Side-chain swaps in a minibinder against a MarR family regulator

The target was a bacterial MarR family transcriptional regulator: MLELEPLCFSSECPSRALFDQIADKWSMMVLAVLDDGPQRFNAIRRRLQGVTQKALTQCLRRLERNGLVSREVISLSPVAVQYQITPLGRTLQEPLQELHKWTLVRLPEVRAARQTFDGTTKGMTTTDGLPLGSAA

The starting minibinder had the sequence: SSLADKLLDYASEQVDAFAEALEASGKEVDEDYVAMELNSISIYIIDSLPEYDENGELTEKLSKEDKEDVEEAFELIEEIYDKYLN

The predicted pose of the binder on its target:
Amino acid sequence: MLELEPLCFSSECPSRALFDQIADKWSMMVLAVLDDGPQRFNAIRRRLQGVTQKALTQCLRRLERNGLVSREVISLSPVAVQYQITPLGRTLQEPLQELHKWTLVRLPEVRAARQTFDGTTKGMTTTDGLPLGSAA
Amino acid sequence: SSLADKLLDYASEQVDAFAEALEASGKEVDEDYVAMELNSISIYIIDSLPEYDENGELTEKLSKEDKEDVEEAFELIEEIYDKYLN
Repeated sequence: MLELEPLCFSSECPSRALFDQIADKWSMMVLAVLDDGPQRFNAIRRRLQGVTQKALTQCLRRLERNGLVSREVISLSPVAVQYQITPLGRTLQEPLQELHKWTLVRLPEVRAARQTFDGTTKGMTTTDGLPLGSAA
Repeated sequence: SSLADKLLDYASEQVDAFAEALEASGKEVDEDYVAMELNSISIYIIDSLPEYDENGELTEKLSKEDKEDVEEAFELIEEIYDKYLN
């Protein structure tokens, strides 16, 4: 059993630098799409509604640079390439599945907290008519 | 005069030439071919730029004009995608 070190927030910490590279909107979705096996670029794009060519290209280049995805030529006549998750990238699939499970289980609690926050700070005032966050 | 300027000029020429070739073809277009060419051109543009930040935005190292040229190239790429792949 590995002992976990505390998160380091310094810009010099290697784990923070890696987290910064993969904690974006499209990276997690791309890795999830590639869980089904190798995919052509356009197949990935069609599954990720709203992604642009620019955003997906940047995301895939970043994932390649970090060794989580590989781009492979599968034919030369005609030229065809595909993207696939690497063994290193596959080690992220379980953490991503656990995060997804967390959102499904905890969404009602998050919604309740959000409603309380919105009702207390935006739609309600103190008995004296002052917003809770403005009198300090 | 900078290397980025020369690479962006080349990329713009490649996107324009590709759009012209597709229109001149006038025939049923192989979607895999179009997707491959768009992917290759997109990679070329991204790899020619100094850096993108974590949100996928260009750093301030590019001039305003170069940033606009990158956006224009990707706008044309989106038009090709919408016309032939969507």

All structures and effects on binding were computed rather than measured.

The first variant, A35M with S42Y and F74L, seemed to diminish predicted affinity greatly. The binder's A35, S42 and F74 had rested against target N42, T57 and K54, respectively, and the variant could not be placed reliably. Larger side chains at 35 and 42 may have crowded the interface, but no swap could be singled out.

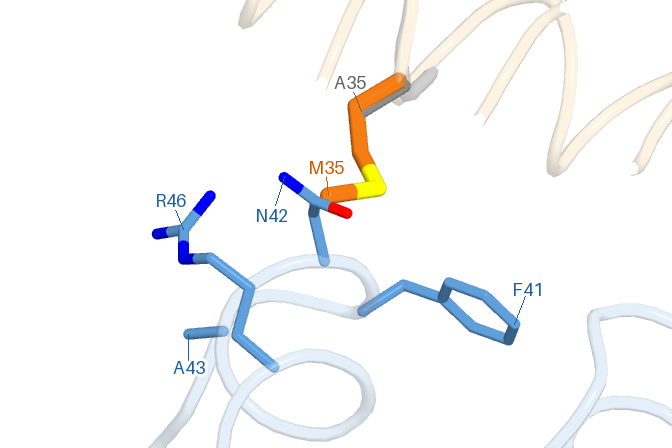
A35M laid onto the earlier pose near target F41, N42, A43 and R46, with the old side chain gray, the new one orange and target residues blue. The close-ups each come from a single predicted structure, whose polar contacts are dashed; some don't hold up in repeat predictions, and the text doesn't count them.

N39Y, D47N and E54R together sharply weakened modelled affinity. Binder N39 had hydrogen-bonded to target R71 and Y83, and binder D47 had formed a salt bridge with target R61. Although the swaps removed the like-charge pairing of binder E54 with target D20, no dependable complex emerged.

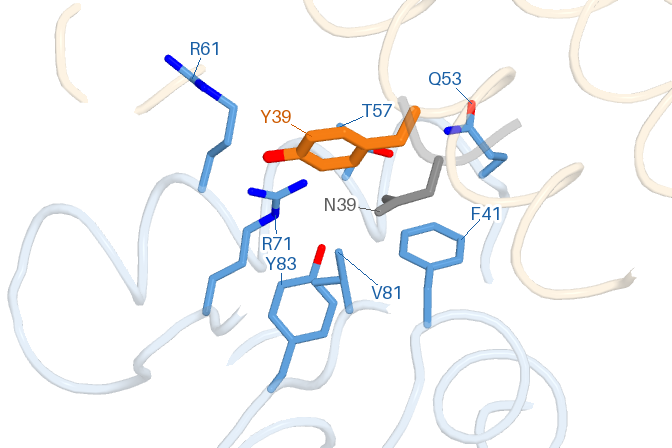
N39Y among target F41, T57, R71 and Y83.

Pairing N39L with D47Q also lowered computed binding steeply. The binding mode was again uncertain, suggesting that the binder needed its hydrogen bonds at 39, its salt bridge at 47, or both.

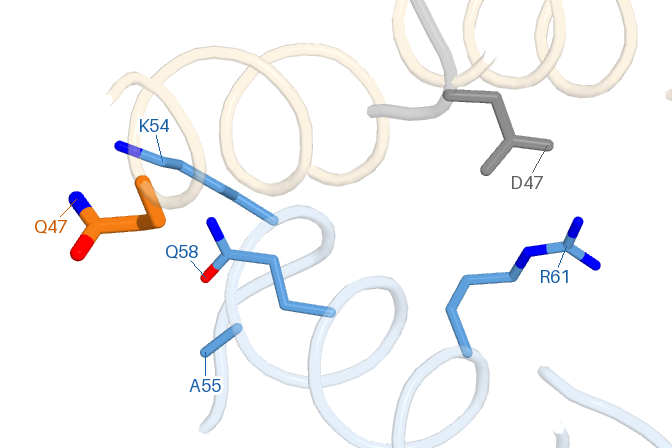
D47Q laid onto the earlier pose near target Q58 and R61.

G56D with E71S appeared to enhance predicted affinity, and this variant became the running best. In the binder's loop, position 56 exchanged a backbone hydrogen bond to target Q58 for a salt bridge with target R65. Binder position 71 gave up its bridge to target K54, while binder E31 gained one to target R46. The new charge pairs plausibly outweighed the loss.

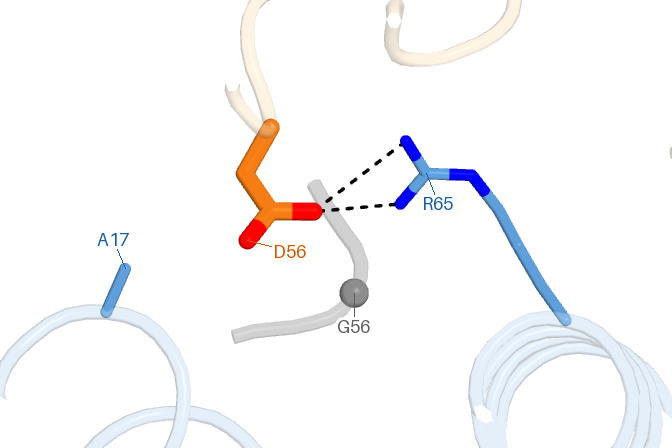
G56D near target A17 and R65, with the old binder laid onto the new pose.

S42M, I46E and Y52F left expected affinity far weaker. Binder S42 had hydrogen-bonded to target Q53, binder I46 had lain against target T57 and Q58, and binder Y52 against target R65. With no trustworthy pose for the variant, the damage could not be traced.

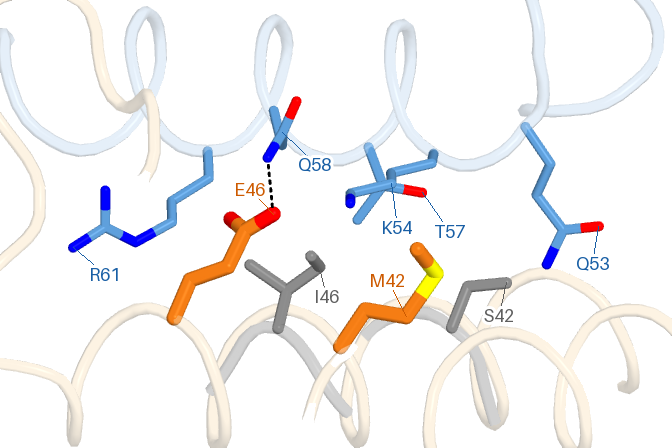
I46E and S42M near target Q53, T57 and Q58.

On its own, F74Q lowered predicted binding drastically. The binder's phenylalanine had packed against target Q53 and K54, and with glutamine no reliable pose was found. A flexible polar side chain probably could not replace the ring against the aliphatic stretches of those residues.

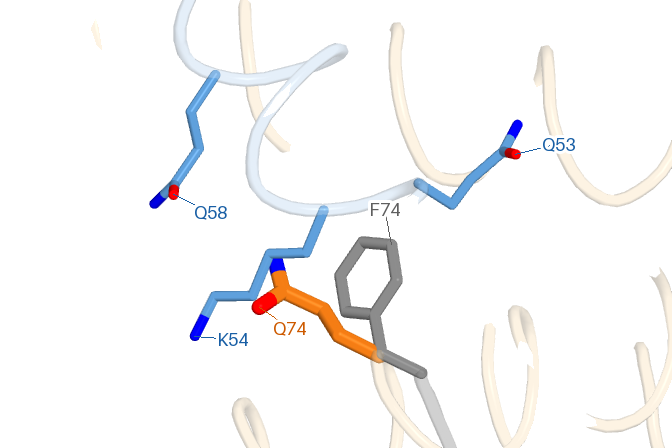
F74Q laid onto the earlier pose beside target Q53, K54 and Q58.

M36D seemed to enhance modelled affinity and was added to the running best. The binder's methionine had leaned on target V79, A80 and V81. Aspartate still touched V81, hydrogen-bonded to its backbone and formed a salt bridge with target R40. This seemingly hydrophobic patch apparently offered more to a short carboxylate, which could use both a backbone donor and a nearby positive charge.

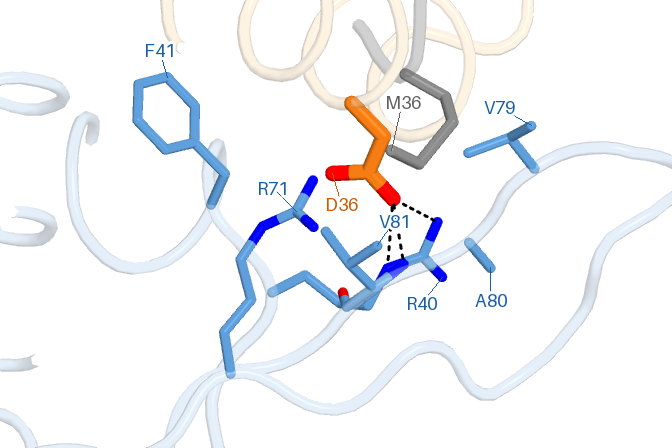
M36D beside target R40, V79, A80 and V81.

S71D, Y81H and L85I jointly improved computed affinity, and all were carried forward. Binder D71 restored a salt bridge to target K54, where serine had made no lasting contact. Binder H81 stayed against target R45 without the tyrosine's hydrogen bonds to target N42 and R45, and binder I85 only grazed the target. Elsewhere, binder E51 paired with target R62. The added salt bridges were a possible cause, though none was isolated.

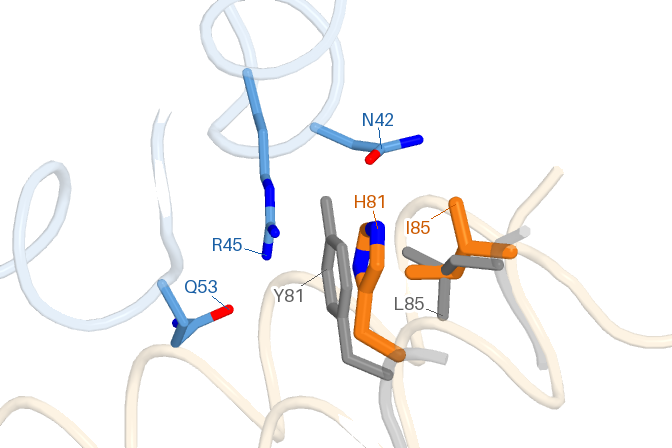
Y81H and L85I near target N42, R45 and Q53.

With A35G, L38Y and L58F, predicted binding fell far below the running best. Binder Y38 gained a backbone hydrogen bond to target Q53, but glycine at 35 hardly reached target N42, and phenylalanine at 58 lost the leucine's contacts with target Q21 and R62. Glycine may also have loosened the binder's second helix.

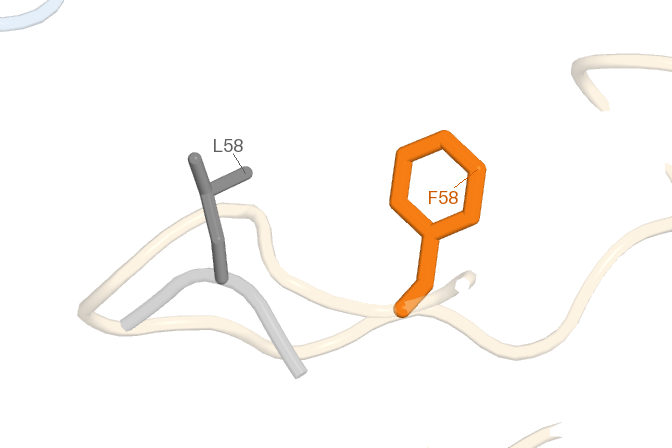
L58F, with the old binder laid onto the new pose and no target residue near enough to draw.

I43R, E51H and I85M appeared to diminish expected affinity severely. Binder R43 reached target E64, but abandoned the isoleucine's packing on target R61 and brought positive charge beside target R71. Binder H51 lost the bridge to target R62, while position 85 stayed marginal. The charge changes probably suited this arginine-rich surface poorly.

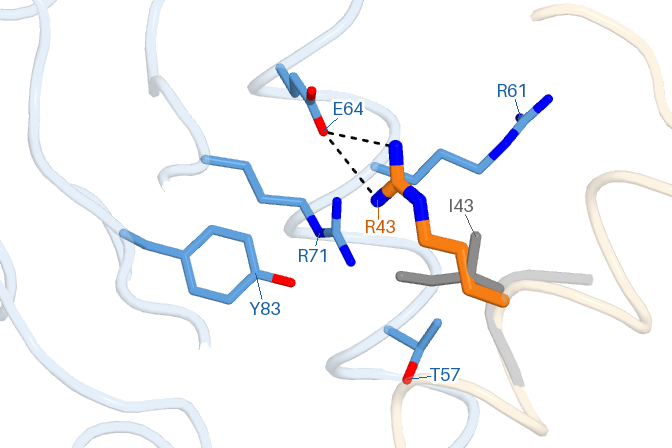
I43R among target R61, E64 and R71.

E31I left predicted affinity about as it was and was not kept. In the running best, binder E31 only brushed target N42 and R46, and isoleucine likewise just skimmed N42, consistent with a peripheral position.

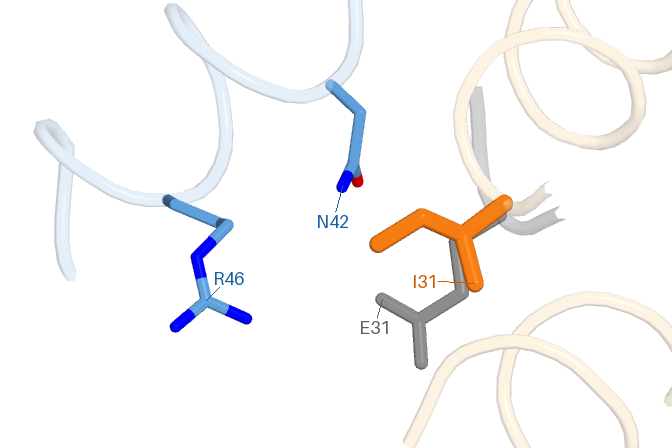
E31I near target N42 and R46.

E57S with H81W kept modelled binding roughly steady, so the running best stood. Binder W81 spread beyond target R45 to F41, N42 and Q53. Binder S57 lost the glutamate's contacts with target S11 and A17, along with its proximity to the like-charged target D20. Gains and losses may have cancelled.

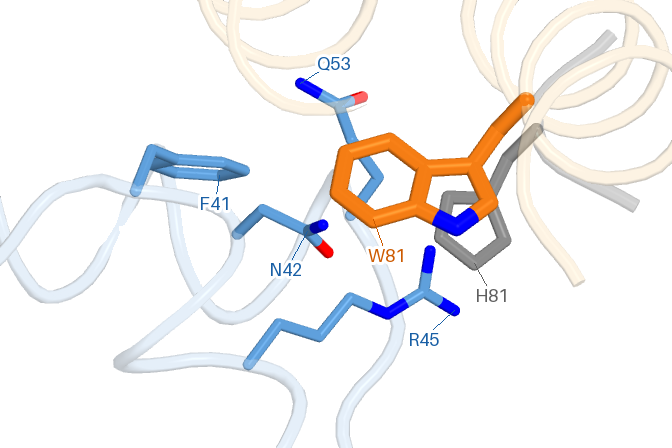
H81W beside target F41, N42, R45 and Q53.

A35I with H81Y seemed to diminish computed affinity greatly. Binder I35 touched target F41 as well as N42, and binder Y81 remained on target R45, but the hydrogen bond from binder S42 to target Q53 disappeared. The added bulk perhaps disturbed the fit nearby.

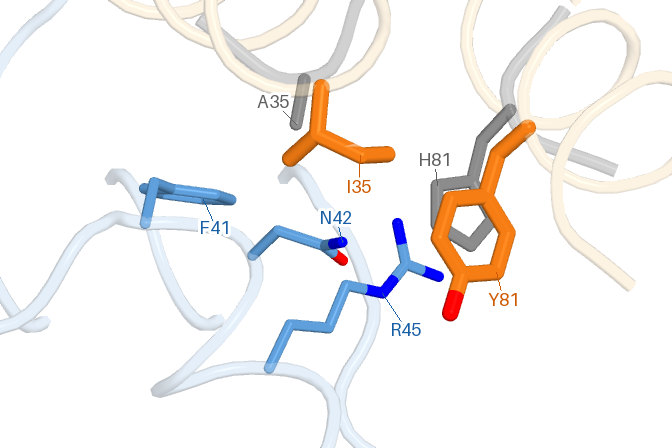
A35I and H81Y near target F41, N42 and R45.

H81F alone sharply weakened predicted affinity. The new ring kept target R45 and added Q53, so local contacts did not explain the result. Losses elsewhere may have mattered, as binder S42, I43 and E51 gave up interactions with target Q53, R61 and R62, respectively.

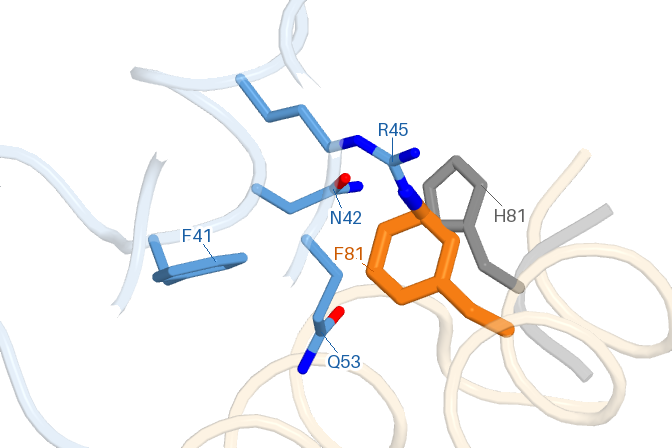
H81F beside target F41, N42, R45 and Q53.

Combining N39D with H81F lowered expected binding. Binder D39 preserved the asparagine's hydrogen bonds to target T57 and Y83 and added a salt bridge to target R71, while binder F81 again met target R45 and Q53. The decline was milder than with H81F alone, hinting that the aspartate compensated in part.

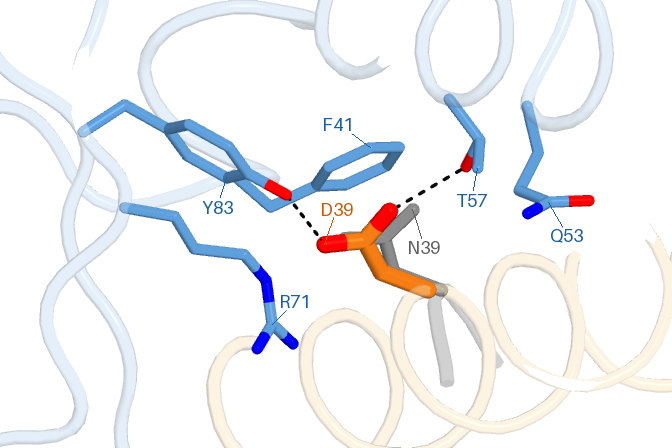
N39D among target F41, T57, R71 and Y83.

I77Q with E78N appeared to diminish modelled affinity drastically. Binder E78 had held target R45 through a salt bridge and the backbone of target Q53 through a hydrogen bond, and the shorter, neutral asparagine kept neither. Binder Q77 scarcely reached target Q53, where isoleucine had packed, and the pose shifted.

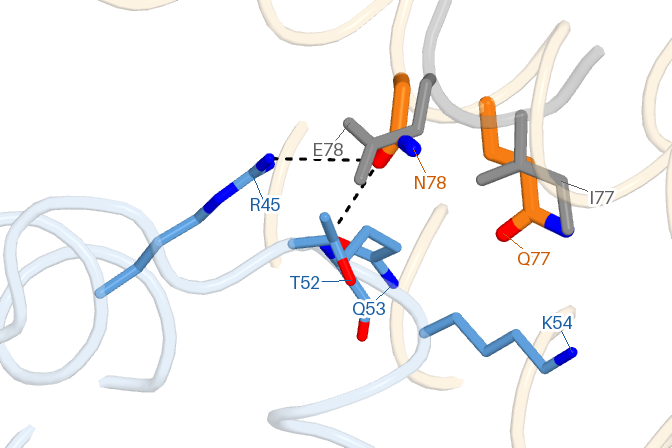
E78N and I77Q near target R45, T52, Q53 and K54.

D36M, D56G and H81Y, each a return to the starting residue, left predicted affinity far weaker. Binder Y81 regained a hydrogen bond to target N42, but binder positions 36 and 56 lost their salt bridges to target R40 and R65, in keeping with a role for those aspartates in the earlier gains.

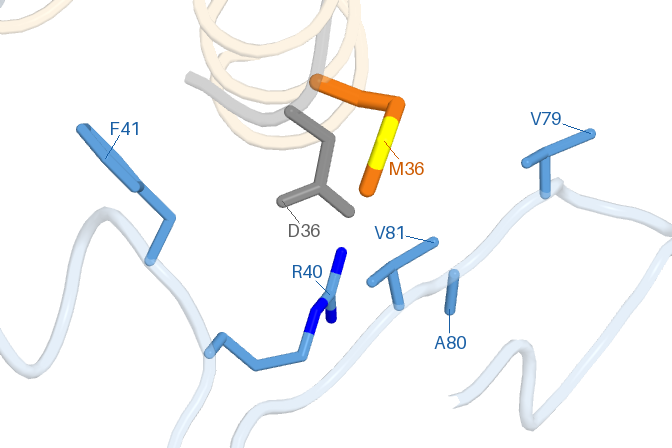
D36M beside target R40, V79, A80 and V81.

The best design overall was the eighth variant, which differed from the start by M36D, G56D, E71D, Y81H and L85I. It had a confidently modelled interface and was predicted to bind far better than the starting design.

Its sequence was: SSLADKLLDYASEQVDAFAEALEASGKEVDEDYVADELNSISIYIIDSLPEYDENDELTEKLSKEDKEDVDEAFELIEEIHDKYIN

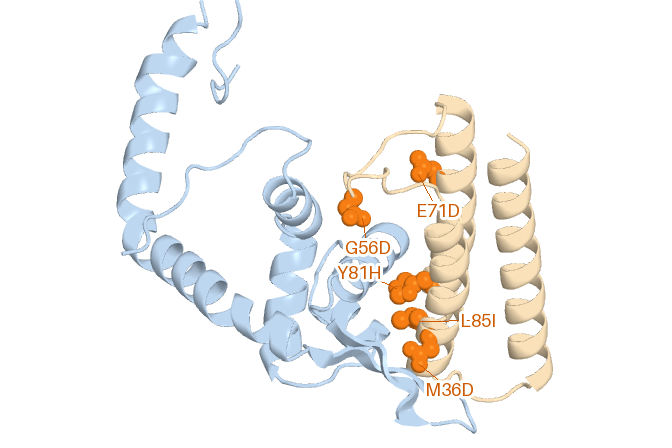
The final complex, with the target pale blue, the binder pale orange and side chains that differ from the start as orange spheres.

Overall, the predictions favored acidic side chains facing the target's basic ones, with binder D36, D47, E51, D56, D71 and E78 meeting target R40, R61, R62, R65, K54 and R45, respectively. Of these, only D36 was shown to help in isolation. They also favored nonpolar packing, most clearly from binder F74 and, on the evidence of combined swaps, from I43, L58 and I77. The better binders kept small residues at 35 and 42, a compact hydrogen-bonding side chain at 39, and histidine at 81, although tryptophan was tolerated there alongside E57S. The predictions disfavored glutamine at 74 and phenylalanine at 81 and, less directly, bulk at 35 or 42, positive charge at 43, and the removal of carboxylates paired with target arginines.